Editing a minibinder against a response regulator receiver domain

The target is a response regulator receiver domain-containing protein from Alphaproteobacteria.

Target sequence: MSQRVLIVEDEALIALDLSFCLEALGHEVVATAADSAEALSAAREGIDLAFVDLNLRDGPTGPALGEALARDWDATVIYLTANPRQVGSGVRGPVGILPKPYTEEVLAQAVRFAVSLRQGRSALPPPELRLLTGAATTLERAGRESRF

Starting binder sequence: DEEDREFARELLRDFRRFVFARFPDEPDSGFRALFRILDRLDGEEHPEEVYKFIEAAEDFFKNLDSEYYELFRRFLERR

The two are predicted to dock like this:
């Protein structure tokens, strides 16, 4: 099912490559944003998924931005980062961290996992995806909802 | 227009040669993005898509180091 995707990444080449990958998987990239302000503005148009780098044009604002996108815009958020340890243990909402660099196959698996979570379904994440508490909460809620 | 499309096609072809002459294989995240995009583009894109890609690549080389950026600027000048 086609998803509306926000990419938050200040390196234009990486954002463009991610756009191509997501579009090849059948999703719509509704915006690419280089900082928090652009990302929040784009979220108002409605998004399903967000891929968020931790270090952006406005500083190391990705962790807080990911929480806001998940909390306030009901987005399924995956962090994409070369520095996964920068995501604090207290981060709530986002479902996972995918370290850079990643292969196209690993990205596709991570996207399928995120889509499955939104559909209340279970799918295997790639082993490279470090799950966050948001994923566990979503899977528990989906299990209860699918017990019909 | 057709002249713009031909210019963009030639720019993409020449950029591909520039990249492969200097960076035939690179596992770094930015170089992976560069190579994946080059593999996807076939020369039939709207010119603006090619220009957007070249601008994104310029930004990448500028932030990578001054030697790579200078090589890229010379590529642009020699066209």
């Amino acid at each position: 099912m086609s998803q509306r995707v926000l990419i938050v990444e200040d390196e234009a080449l990486i954002a463009l490559d991610l756009s191509f990958c997501l579009e090849a998987l059948g999703h719509e990239v509704v915006a690419t944003a280089a900082d928090s302000a652009e990302a929040l503005s784009a979220a108002r148009e409605g998004i399903d998924l967000a891929f968020v780098d931790l270090n952006l044009r406005d500083g190391p604002t990705g962790p807080a931005l990911g929480e806001a996108l998940a909390r306030d815009w009901d987005a399924t958020v995956i962090y994409l980062t070369a520095n996964p340890r920068q995501v604090g243990s207290g981060v709530r909402g986002p479902v996972g961290i995918l370290p850079k660099p990643y292969t196209e196959e690993v990205l596709a698996q991570a996207v399928r996992f995120a889509v499955s979570l939104r559909q209340g379904r279970s799918a295997l994440p790639p082993p490279e995806l470090r799950l966050l508490t948001g994923a566990a909460t979503t899977l528990e809620r989906a299990g209860r909802e699918s017990r019909f | 227009d057709e002249e713009d499309r031909e210019f963009a096609r030639e720019l993409l072809r020449d950029f591909r040669r520039f990249v492969f002459a200097r960076f035939p294989d690179e596992p770094d995240s930015g170089f992976r993005a560069l190579f994946r995009i080059l593999d996807r583009l076939d020369g039939e894109e709207h010119p603006e898509e090619v220009y957007k890609f070249i601008e994104a690549a310029e930004d990448f080389f500028k932030n990578l180091d001054s030697e790579y950026y200078e090589l890229f600027r010379r590529f642009l000048e020699r066209r």

Every structure and every effect on binding described here is computed rather than measured.

The first variant carries K52A, which is predicted neither to help nor to hurt binding. K52, in helix 3 of the binder, only grazes target L16, and alanine makes no lasting contact at all, so there seems to be little to lose. The starting design remains the reference, meaning the best design so far, from which each variant is made and against which it is judged.

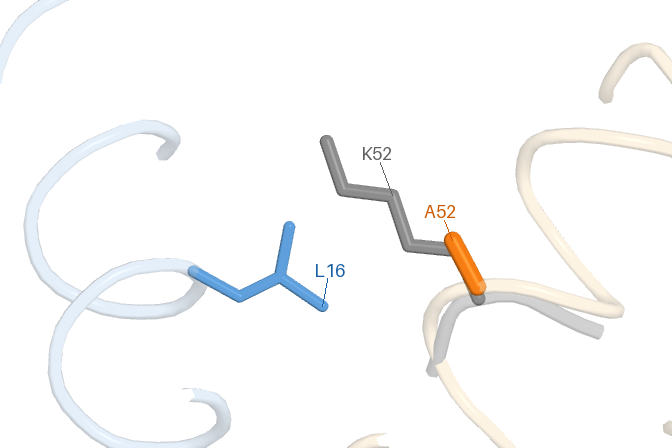
K52A is shown beside target L16, with the old side chain in gray, the new one in orange and the target in blue. In every panel, a dashed line is a polar contact in that particular model; a bond that most other predictions lack is treated as absent in the text.

The L34Y variant is expected to be far less able to bind the target. L34, in binder helix 2, rests against target L13, and with tyrosine there the binder cannot be placed on the target with confidence. A larger ring with a polar hydroxyl probably fits poorly where two leucines met. The reference keeps L34.

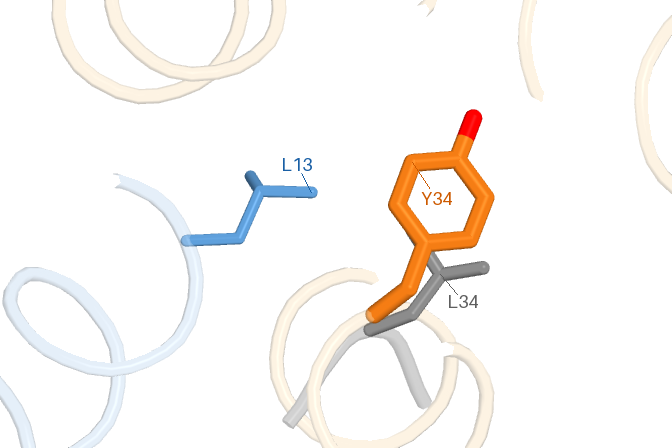
L34Y is shown with target L13.

R36H is expected to leave binding about as it is. In helix 2, R36 lies against target D17 and forms a salt bridge with it. Histidine instead touches and hydrogen bonds to both D17 and E104 of the target, while binder A33 gains contact with target I14. These interactions may offset the lost salt bridge, but the edit is not carried forward.

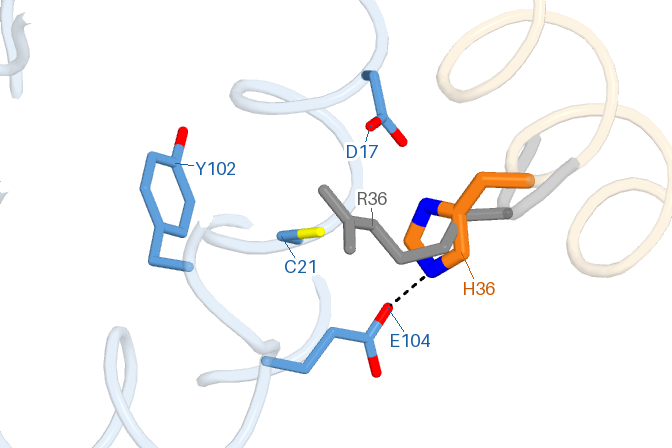
R36H is shown with target D17, C21, Y102 and E104.

With L34F/R36L/R40Y, the binder is predicted to hold the target far less firmly. In the reference, these helix 2 residues all meet the target: L34 touches L13, R36 pairs with D17, and R40 lies across F20 and C21 while pairing with E104. The variant has no reliable bound structure. Losing both salt bridges and adding two rings could each be costly, and their effects cannot be separated. None of the edits is kept.

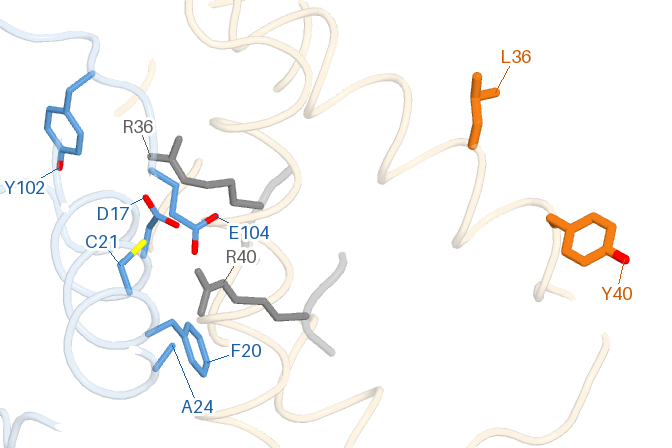
R40Y and R36L are overlaid on the reference pose, with target D17, F20, C21, A24, Y102 and E104.

Binding is next computed for R36Y, which hurts it severely. The salt bridge to target D17 is no longer possible, and no convincing complex emerges. Since histidine is tolerated here, lost charge alone is an unlikely explanation. The longer, rigid tyrosine may be hard to accommodate beside the target's acidic residues, and the reference is unchanged.

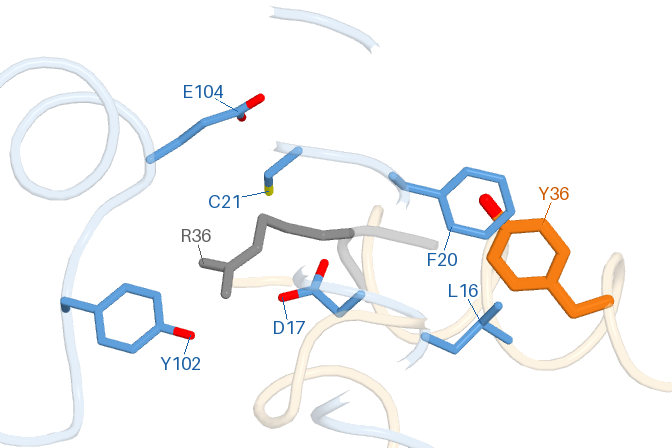
R36Y is overlaid on the reference pose, with target L16, D17, F20, C21, Y102 and E104.

The R40W variant is predicted to be much less able to bind. Arginine suits this site in two ways, laying its hydrocarbon stem against target F20 and C21 and offering a positive charge to target E104. Tryptophan has nonpolar surface but lacks both the charge and the flexibility, which may be why the binder's placement becomes uncertain. R40 stays.

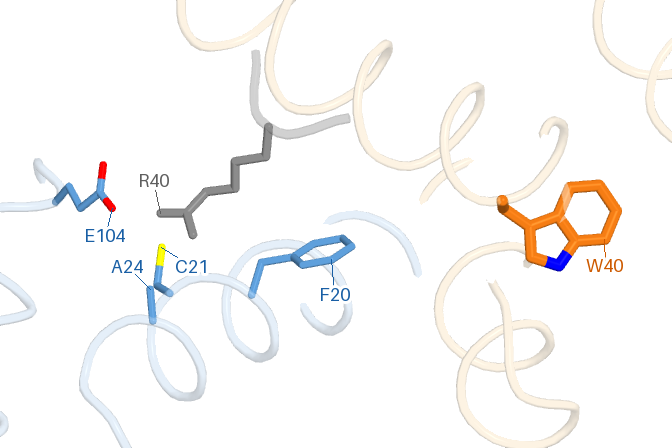
R40W is overlaid on the reference pose, with target F20, C21, A24 and E104.

F53Y is expected to weaken binding. This helix 3 residue lies against target L13 and L16 with either ring, but elsewhere binder R32 loses its packing against target P101, as does binder R36 against target D17. The added hydroxyl may sit uneasily near the leucines and shift the binder enough to loosen helix 2. The edit is set aside.

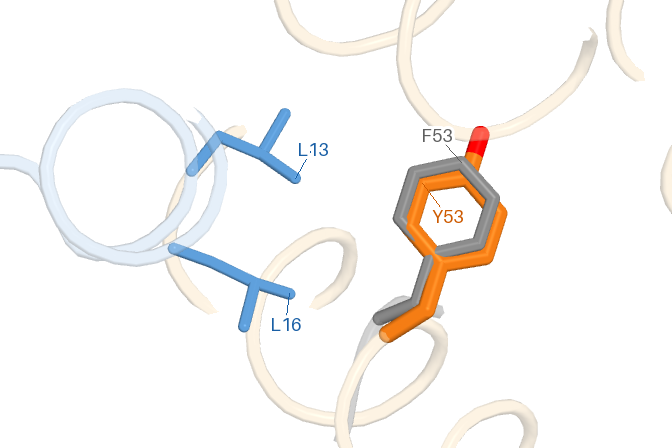
F53Y is shown with target L13 and L16.

With L41G, the modelled binder holds the target far less firmly. L41 only brushes target F20, so its direct contact hardly explains why the variant lacks a well-defined binding position. Glycine removes the side chain and makes the backbone more flexible, which could destabilize helix 2 and the contacts it supports. The reference retains L41.

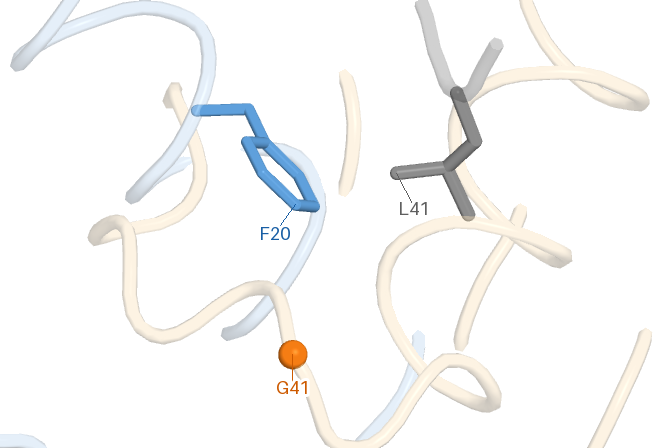
L41G is overlaid on the reference pose, with target F20.

The next variant combines R36S/E49K/D59E, which greatly helps predicted binding. In helix 2, S36 replaces the packing and salt bridge at target D17 with a hydrogen bond, and binder A33 gains contact with target I14. In helix 3, K49 settles against target F20, whereas E49 had no steady partner. E59 skims target D10 and A12, where D59 skimmed only A12.

Lysine's long hydrocarbon stem is a plausible partner for an aromatic ring, but the edits arrive together and none can be given the credit alone. This variant becomes the reference, with all three carried forward.

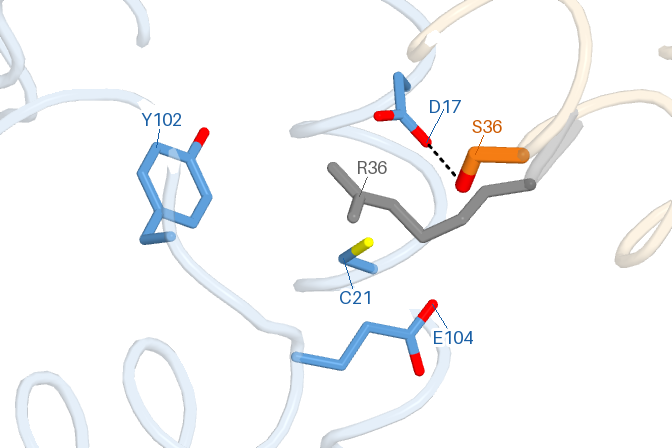
R36S is shown with target D17, C21, Y102 and E104.

The A57W variant is predicted to be far less able to bind than this new reference. A57, in helix 3, is just within reach of target L13, and tryptophan leaves no dependable model of the complex. A light contact need not mean spare room, and the large ring probably crowds the interface or the binder's own helices. A57 is kept.

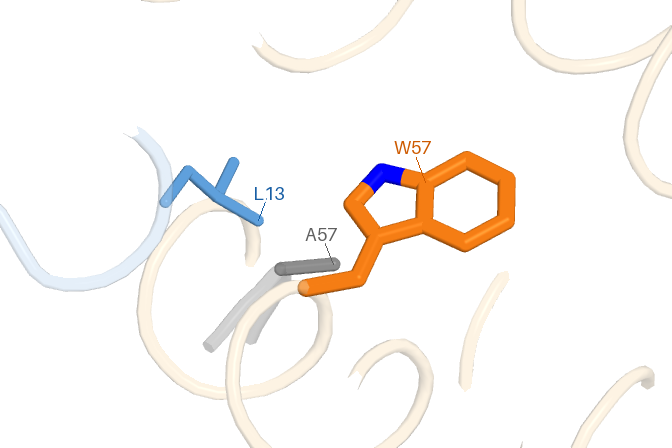
A57W is shown with target L13.

F53L is expected to improve binding. Phenylalanine presses against target L13 and L16, whereas leucine touches them only lightly, and binder I37 also loses its packing against target L13. The contacts therefore do not explain the gain. Taken with the poorer result for tyrosine, it may mean that a smaller nonpolar side chain lets helix 3 sit more comfortably. F53L joins the reference.

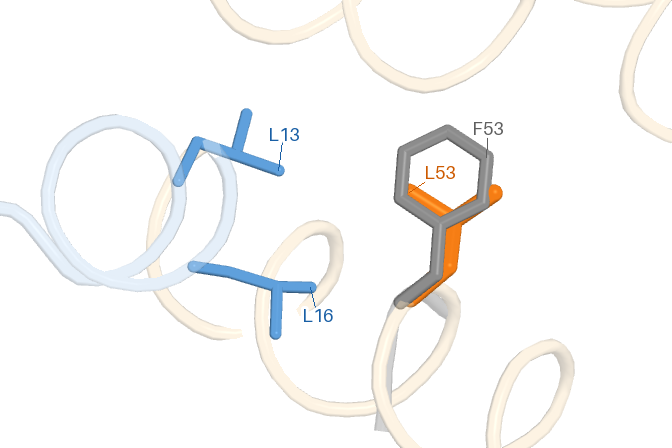
F53L is shown with target L13 and L16.

With K62R, the binder is predicted to hold the target about as firmly as before. Neither side chain at this helix 3 position makes a persistent contact with the target, and the positive charge is conserved. The reference keeps K62.

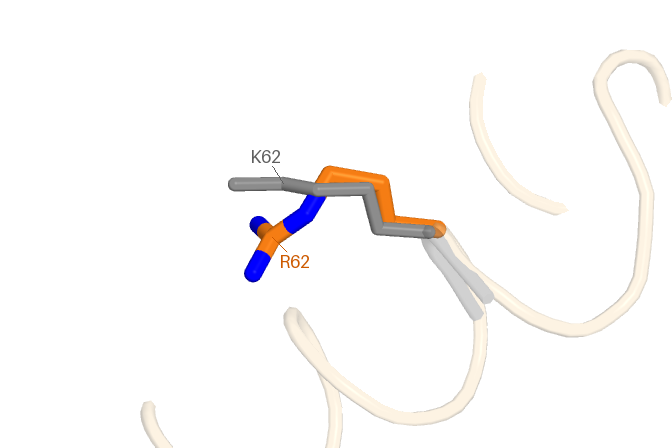
K62R is shown, with no target residue near enough to draw.

Binding is then computed for E3D, which neither helps nor hurts appreciably. The edit shortens an acidic side chain in helix 1 that does not engage the target before or after. It is not adopted.

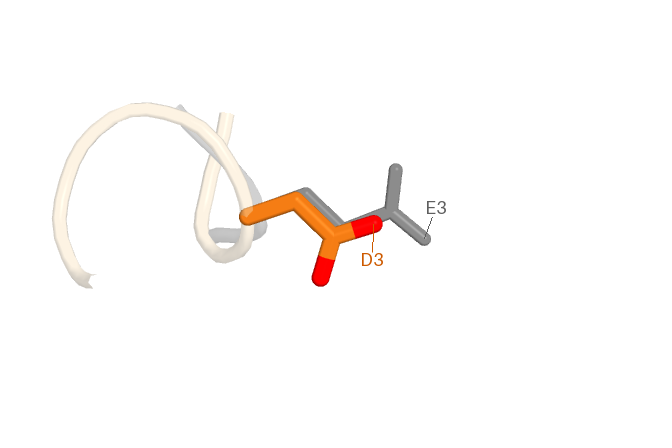
E3D is shown, with no target residue in drawing range.

The S29L variant is predicted to be better able to bind the target. In the current reference, S29 of helix 2 makes only glancing contact with target E11 and I14. Leucine lies against K100 and P101 in a target loop, where the lysine stem and proline ring likely offer nonpolar surface that serine is too small and polar to cover well. S29L is carried into the reference.

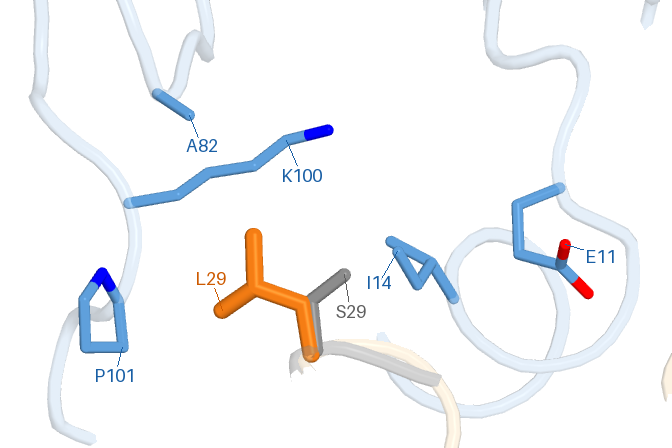
S29L is shown with target E11, I14, A82, K100 and P101.

L29V is expected to weaken binding. Valine rests on target I14 and gives up the contacts with target K100 and P101. Nonpolar character alone thus seems insufficient: leucine reaches farther, and valine, which branches next to the backbone, is also less suited to a helix. L29 stays.

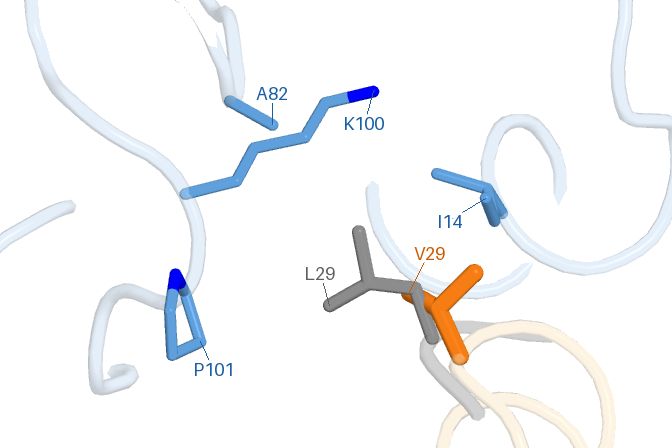
L29V is shown with target I14, A82, K100 and P101.

With S36R, the modelled binder holds the target about as firmly as the reference does. In place of serine's hydrogen bond to target D17, the restored arginine forms a salt bridge with it, lies against target D17 and E104, and hydrogen bonds to the backbone of target Y102. The cost of ordering and desolvating a long charged side chain may cancel these additions. The result also suggests that the earlier gain from R36S/E49K/D59E owed more to one or both helix 3 edits, although the surrounding sequence has since changed. S36 is retained.

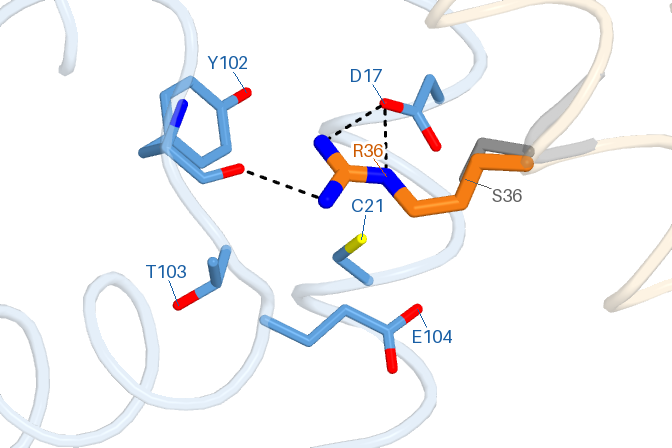
S36R is shown with target D17, C21, Y102, T103 and E104.

Binding is evaluated for R22N/L38V/R78E, which is predicted to hurt it greatly. These residues lie in binder helices 1, 2 and 4, respectively, and none is in steady contact with the target, so the contacts do not explain why the variant has no reliable placement. Valine might disturb the packing of helix 2, or replacing the arginines might upset the binder's charge balance. All three edits are discarded.

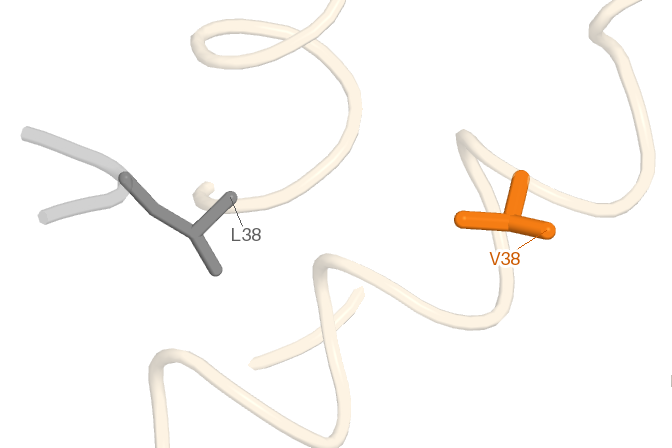
L38V is overlaid on the reference pose, with no target residue near enough to draw.

The K52Q variant is expected to be about as able to bind as the reference. K52 in helix 3 now rests against target L16, and glutamine does the same. Together with the earlier alanine result, this suggests that the position has no particular need for a charge. The reference is unchanged.

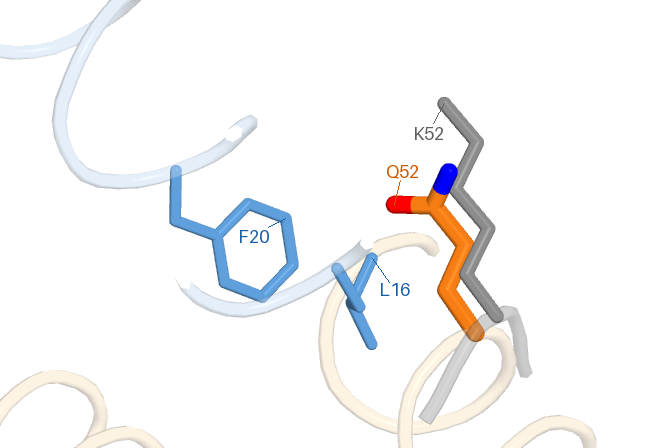
K52Q is shown with target L16 and F20.

K49H/A57E/F60Y is expected to weaken binding sharply. Along helix 3 of the reference, K49 meets target F20, A57 grazes target L13, and F60 lies against target E11 and L13. The variant yields no trustworthy bound structure. A charge or a hydroxyl near target L13 could be unfavorable, as could losing the lysine, but no single edit can be blamed and none is kept.

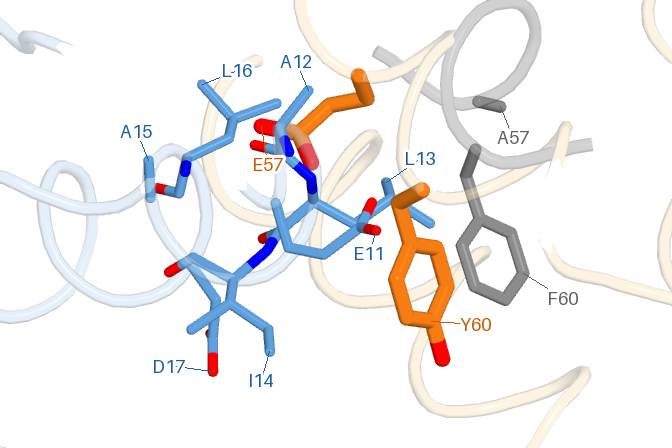
F60Y and A57E are overlaid on the reference pose, with target residues E11 through D17.

The best design overall is therefore S29L/R36S/E49K/F53L/D59E. It is predicted to bind far better than the starting design, and its interface is modelled with confidence.

Final binder sequence: DEEDREFARELLRDFRRFVFARFPDEPDLGFRALFSILDRLDGEEHPEKVYKLIEAAEEFFKNLDSEYYELFRRFLERR

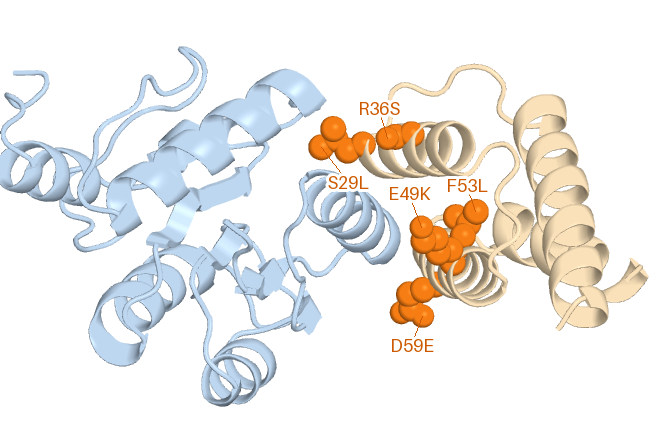
The whole final complex is shown with the target in pale blue, the binder in pale orange and the side chains that differ from the start as orange spheres.

The predictions favor a binder whose helices 2 and 3 cover the target's nonpolar L13, L16 and F20. Binder A33, L34, A56 and F60 gather around target L13, binder I37 spans target L16, D17 and F20, and binder L41 and K49 add contact with target F20. Position 40 favors arginine, which combines packing on target F20 and C21 with a salt bridge to target E104. Leucine is the best residue tried both at position 29, where it reaches target K100 and P101, and at position 53, where it outperforms the aromatic rings. Position 36 accepts serine, histidine or arginine, each a polar partner for target D17, and position 52 is also permissive.

The predictions argue against tyrosine at binder positions 34, 36 and 53, tryptophan at 40 and 57, valine at 29 and glycine at 41, and they counsel care even with residues that do not touch the target. Overall, they favor well-formed helices bearing nonpolar side chains sized to fit, with polar partners facing target D17 and E104.